Q: The target is a bacterial four helix bundle protein: MNSQKIRNFKNLRIWQESIELVEEIYRITKKFPKEELYGIVNQIRRSAVSLPSNIAEGFVRYHNKEFRQFLFIALASSAEVETQLIVSSKLKYITKQKLDELSENIDKLNRMIMTLIKRL

The starting design is this minibinder: EDFDDLDDEDEALYLFYTAIGLFRFAQFIAREKGKDKEKKYTKFFDKFGKKVEKFADAIDGGGDPEDFSEEVKELKKEIAQFIELIVELLQ

A: Every structure and outcome here is computed rather than measured, with each effect judged by comparing predicted interfaces.

Q: The first variant combines Asp5→Glu and Asp10→Ser in the binder's first helix. Neither aspartate has a reliable partner, since the starting design has no well-defined placement on the target. Does the pair favour or disfavour binding?

A: It is predicted to disfavour binding. The placement remains uncertain, so contacts cannot explain the decline. The starting design remains the incumbent, the best so far.

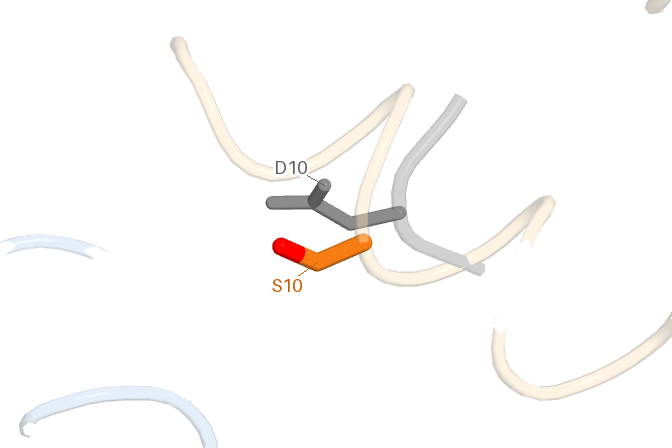
Binder Asp10→Ser, with the old binder laid onto the new pose and no target residue near enough to draw; close-ups show old side chains in gray, new ones in orange and target residues in blue. The close-ups each come from a single predicted structure, whose polar contacts are dashed; the discussion ignores those that don't recur across predictions.

Q: Would Asp5→Glu alone, at that same unplaced aspartate, be considered an affinity-maturing change?

A: No, predicted affinity stays flat, and the mutation is not kept. Glu5 forms a salt bridge and a backbone hydrogen bond with target Lys118, to no net benefit. This suggests that the previous decline involved Asp10→Ser.

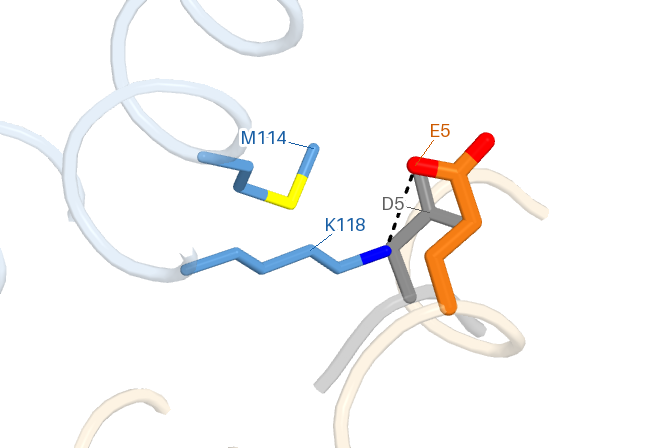
Binder Asp5→Glu, with target Met114 and Lys118.

Q: Next come Asp10→Tyr in the first helix and Lys77→Glu in the third, again at residues with no dependable contacts. What consequence do they have for binding?

A: Predicted binding becomes much stronger, and this variant becomes the incumbent. Tyr10 hydrogen-bonds to target Asp107 and Asn110 and rests against Asn110, Arg111 and Met114, while Glu77 makes no lasting target contact. Tyrosine plausibly suits this mixed patch by offering both a ring for packing and a hydroxyl for polar partners, though the two mutations arrive together and neither can take sole credit.

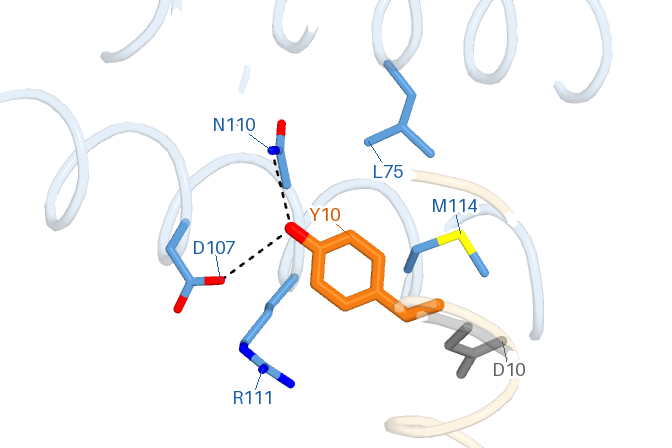
Binder Asp10→Tyr, with the old binder laid onto the new pose, beside target Leu75, Asp107, Asn110, Arg111 and Met114.

Q: Tyr10→Asp removes that ring from target Asp107, Asn110, Arg111 and Met114. With it comes Phe28→Trp, at a first-helix residue touching target Gly39 and Gln43. How does the pair alter recognition?

A: Modelled recognition worsens greatly, so both are dropped. The binder shifts: Asp10 pairs with target Arg68 and touches Phe72, and Trp28 adds target Ile40 to the old contacts. Binder Tyr17 and Thr18 gain contacts with target Ile73 and Ala79 respectively, but binder Tyr14 loses target Ser78, and binder Asp7 loses its salt bridge to target Arg111. The new arrangement seems a poor exchange, and either mutation could be responsible.

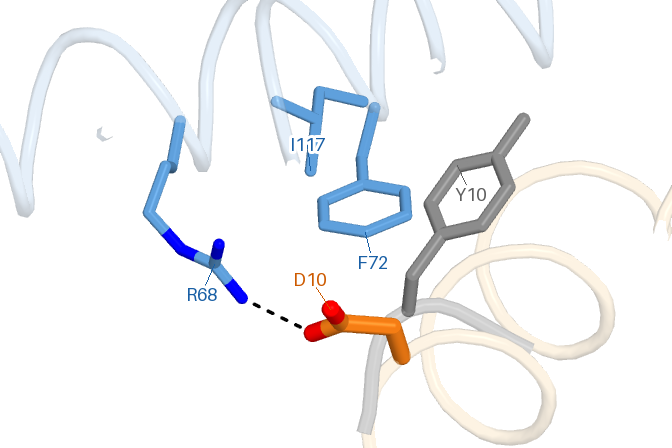
Binder Tyr10→Asp, with the old binder laid onto the new pose, beside target Arg68, Phe72 and Ile117.

Q: Binder Tyr17, in the first helix, lies against target Leu75 and Ala76. Does Tyr17→His strengthen binding?

A: No, it is predicted to weaken binding sharply, and the incumbent stands. His17 keeps Ala76 but loses Leu75, and far away binder Gln91 leaves target Leu91. The smaller, more polar ring probably covers this hydrophobic patch less well.

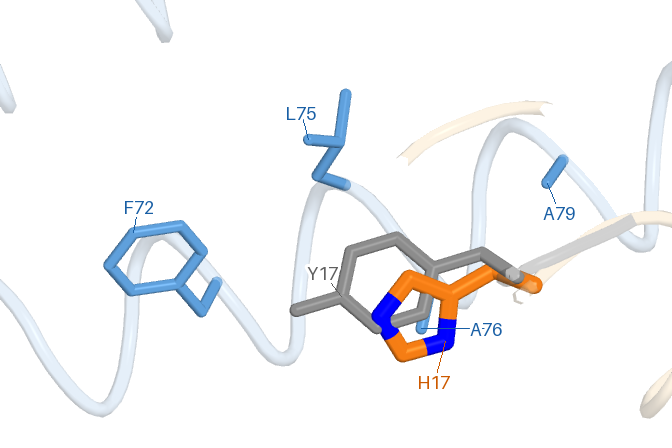
Binder Tyr17→His, with target Phe72, Leu75, Ala76 and Ala79.

Q: Further along that helix, Phe25 nestles among target Ile40, Gln43, Gln84 and Val87. Comment on whether Phe25→Ile favours binding.

A: It strongly disfavours binding in the prediction and is discarded. The binder no longer has a convincing placement. Isoleucine is hydrophobic too, so the likely problem is shape: a short, branched side chain cannot span the site as a broad ring does.

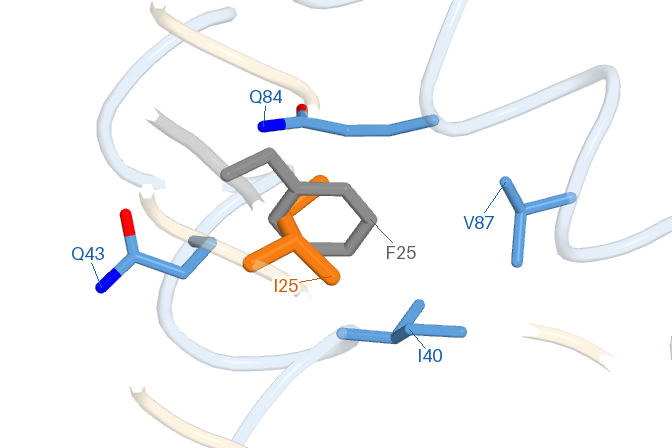
Binder Phe25→Ile, with target Ile40, Gln43, Gln84 and Val87.

Q: Returning to the tyrosine over target Leu75 and Ala76, would Tyr17→Glu mature affinity?

A: No, computed affinity erodes severely, so Tyr17 stays. The docking becomes uncertain. Glutamate would put a charge on a nonpolar patch, with acidic target Glu80 nearby. Together with the histidine result, this suggests a need for a large, mostly hydrophobic side chain.

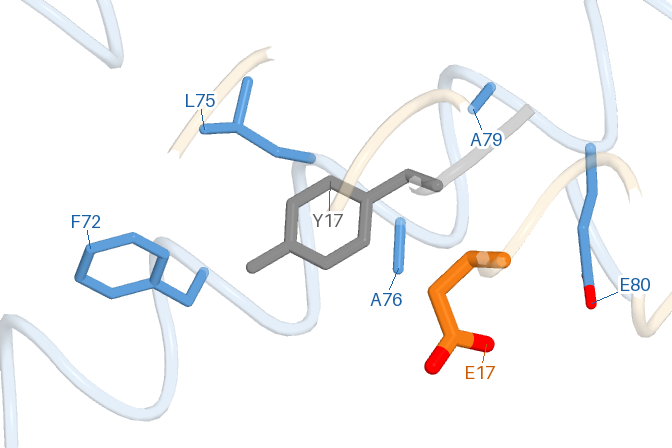
Binder Tyr17→Glu, with target Phe72, Leu75, Ala76, Ala79 and Glu80.

Q: In the binder's third helix, Ile86 sits against target Val87. What does Ile86→Met do to binding?

A: Binding is expected to become weaker, and the incumbent is retained. Met86 only grazes the valine. Compact, branched isoleucine probably holds its bulk where it is needed, whereas flexible methionine can point elsewhere.

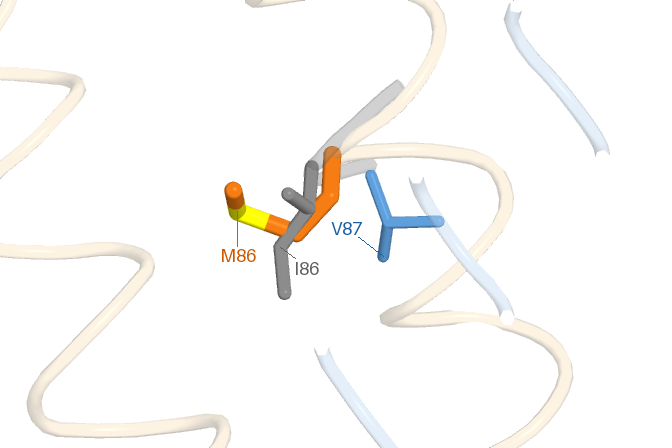
Binder Ile86→Met, with target Val87.

Q: One turn earlier, binder Ile83 contacts target Ile86 and Lys90. How does Ile83→Glu alter recognition?

A: Predicted recognition is far worse, and the mutation is set aside. Glu83 still touches Lys90, but forms no salt bridge and loses target Ile86. Binder Gln91 also parts from target Leu91. The position apparently needs hydrophobic packing, even with a positive charge next door.

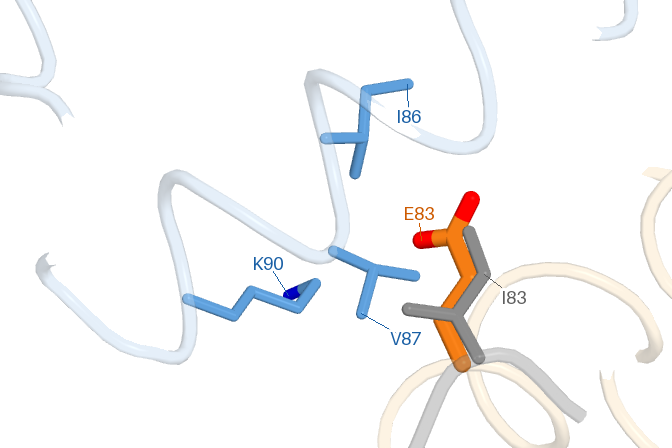
Binder Ile83→Glu, with target Ile86, Val87 and Lys90.

Q: Binder Tyr10 hydrogen-bonds to target Asp107 and Asn110 and leans on Arg111 and Met114. Does Tyr10→Trp strengthen binding?

A: No, modelled binding gets much weaker, so tyrosine remains. Trp10 keeps Met114 but turns toward target Phe72, Leu75 and Ile117, giving up the hydrogen bonds, while binder Ile29 picks up target Gly39. This single mutation shows that position 10 matters in the predictions. Tyrosine's shape and hydroxyl seem to count for more than aromatic bulk.

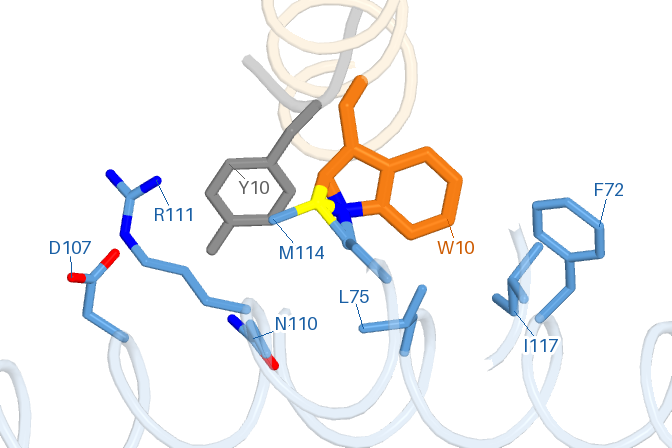
Binder Tyr10→Trp, with target Phe72, Leu75, Asp107, Asn110, Arg111, Met114 and Ile117.

Q: Binder Tyr14, in the first helix, lies along target Leu75, Ser78 and Ala79, and hydrogen-bonds to Glu82, Asn110 and the Ser78 backbone. Tyr17 covers target Leu75 and Ala76. Do Tyr14→Phe and Tyr17→Lys together favour binding?

A: They heavily disfavour predicted binding, and neither is kept. The binder's position becomes unreliable. Phenylalanine lacks the hydroxyl that can make those hydrogen bonds, and lysine puts a charge on the hydrophobic patch. Other replacements of Tyr17 are very costly by themselves, so the cost of losing the Tyr14 hydroxyl is unresolved.

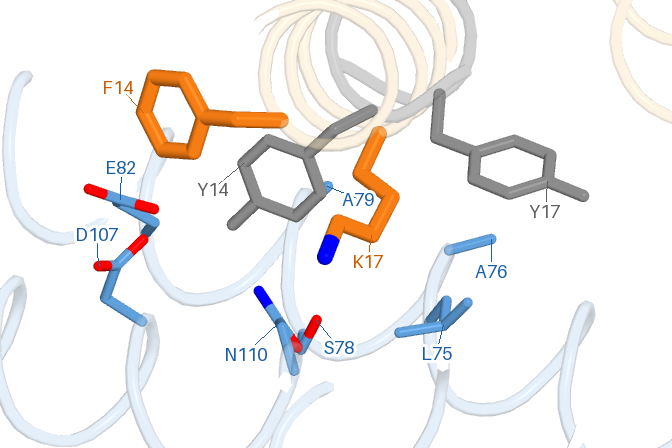
Binder Tyr14→Phe and Tyr17→Lys, with target Leu75, Ala76, Ser78, Ala79, Glu82, Asp107 and Asn110.

Q: Near the end of the third helix, binder Leu90 meets target Leu91. Would Leu90→Ile count as affinity-maturing?

A: Yes, it is predicted to mature affinity, and this variant is the new incumbent. Ile90 touches the same leucine, so the contacts do not explain the gain. Branching nearer the backbone may give a snugger fit.

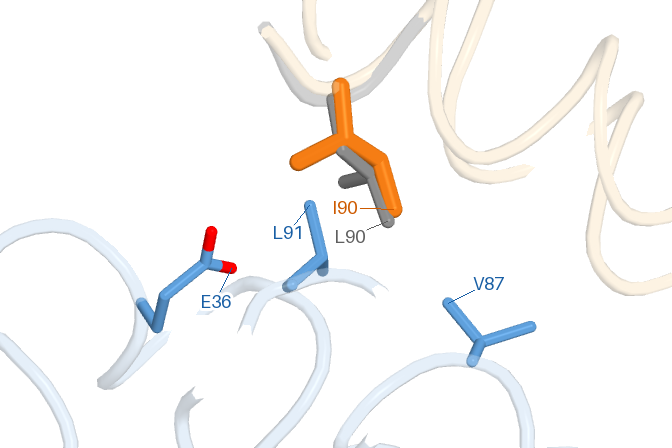
Binder Leu90→Ile, with target Glu36, Val87 and Leu91.

Q: Leu13, in the binder's first helix, rests on target Phe72. What consequence does Leu13→Met have?

A: Essentially none for computed binding, and it is not carried forward. Met13 keeps Phe72, although binder Leu6 loses target Lys118 and binder Tyr14 no longer presses against target Asn110. Either hydrophobic side chain seems adequate beside this ring.

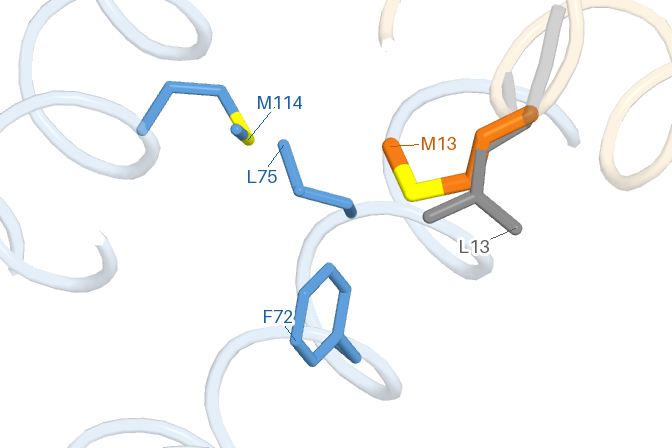
Binder Leu13→Met, with target Phe72, Leu75 and Met114.

Q: Now Leu13→Met, beside target Phe72, is joined by Leu22→Ile, at a first-helix residue touching target Thr83. How does recognition change?

A: It worsens in the prediction, and the incumbent holds. Met13 touches target Met114 as well as Phe72, and Ile22 keeps Thr83. Since Leu13→Met alone is neutral, suspicion falls on Leu22→Ile, at least in this pairing. The contacts reveal no cause, though isoleucine's branching may fit this spot less well.

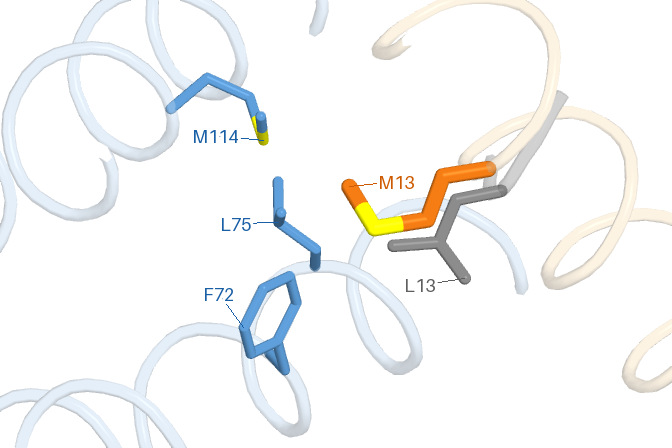
Binder Leu13→Met in the double mutant, with target Phe72, Leu75 and Met114.

Q: Binder Arg24, also in the first helix, has no persistent target partner. Does Arg24→Lys strengthen binding?

A: No, predicted binding stays about the same, so arginine is kept. Lys24 gains a salt bridge to target Glu80, while binder Tyr14 loses its packing against target Asn110. These may offset each other, or the bridge may be worth little because water competes for both charges.

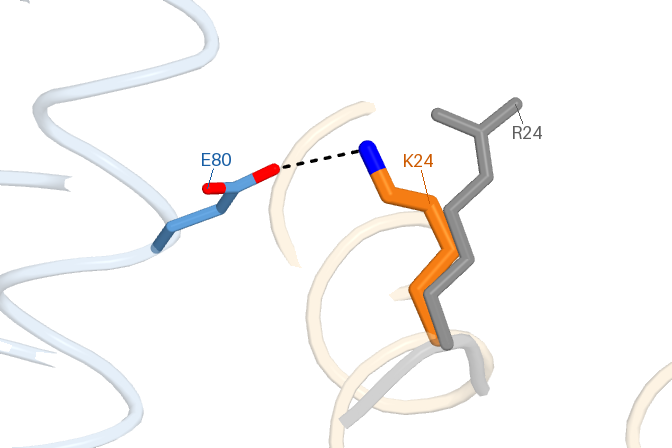
Binder Arg24→Lys, with target Glu80.

Q: Asp67, in the binder's third helix, makes no regular contact with the target. Comment on whether Asp67→Glu favours or disfavours binding.

A: It is predicted to do neither and is not adopted. Glu67 finds no stable partner either, so the swap probably just preserves a charge away from the interface.

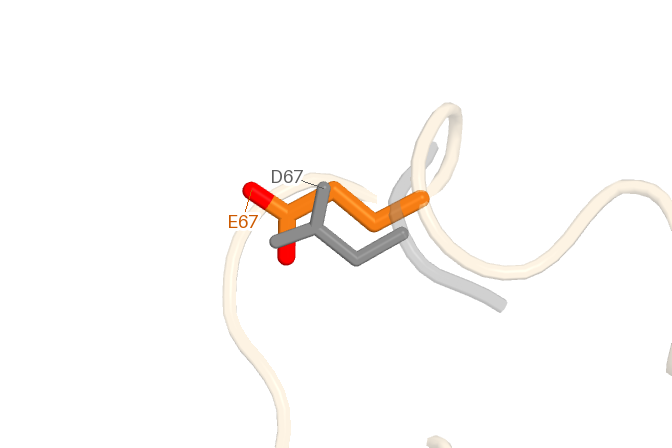
Binder Asp67→Glu, with no target residue near enough to draw.

Q: Which design is best overall?

A: The one carrying Asp10→Tyr, Lys77→Glu and Leu90→Ile, which has a confidently modelled interface and far better predicted binding than the start: EDFDDLDDEYEALYLFYTAIGLFRFAQFIAREKGKDKEKKYTKFFDKFGKKVEKFADAIDGGGDPEDFSEEVKELKEEIAQFIELIVELIQ

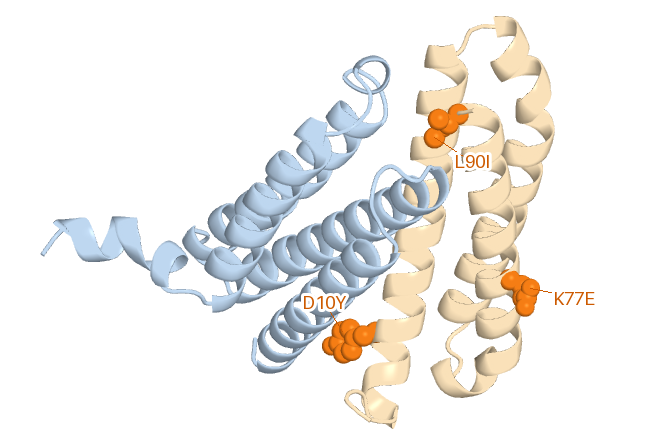
The whole final complex, with the target in pale blue, the binder in pale orange and side chains that differ from the start as orange spheres.

Q: What does this target want from a binder?

A: The predictions favour a row of aromatic residues on the binder's first helix. Tyrosine is preferred at position 10, against target Met114, although its earlier hydrogen bonds are absent from the final model. Tyr17 covers target Leu75 and Ala76, and Phe25 fills the space among target Ile40, Gln43, Gln84 and Val87. Tyr14 hydrogen-bonds to target Ser78, Glu82 and Asn110, but is never tested alone. Around these, leucine or methionine serves at binder position 13, and leucine looks safer than isoleucine at 22.

On the third helix, they favour compact hydrophobic side chains: isoleucines at binder positions 83, 86 and 90, facing target Ile86, Val87 and Leu91 respectively. Binder Glu84 adds a salt bridge to target Lys90, though its worth is untested.

The predictions argue against charge at binder positions 17 and 83, smaller side chains at 17 and 25, tryptophan at 10 and methionine at 86. New salt bridges from positions 5 and 24 bring no computed gain, so a close hydrophobic fit appears to matter more than extra charge pairs.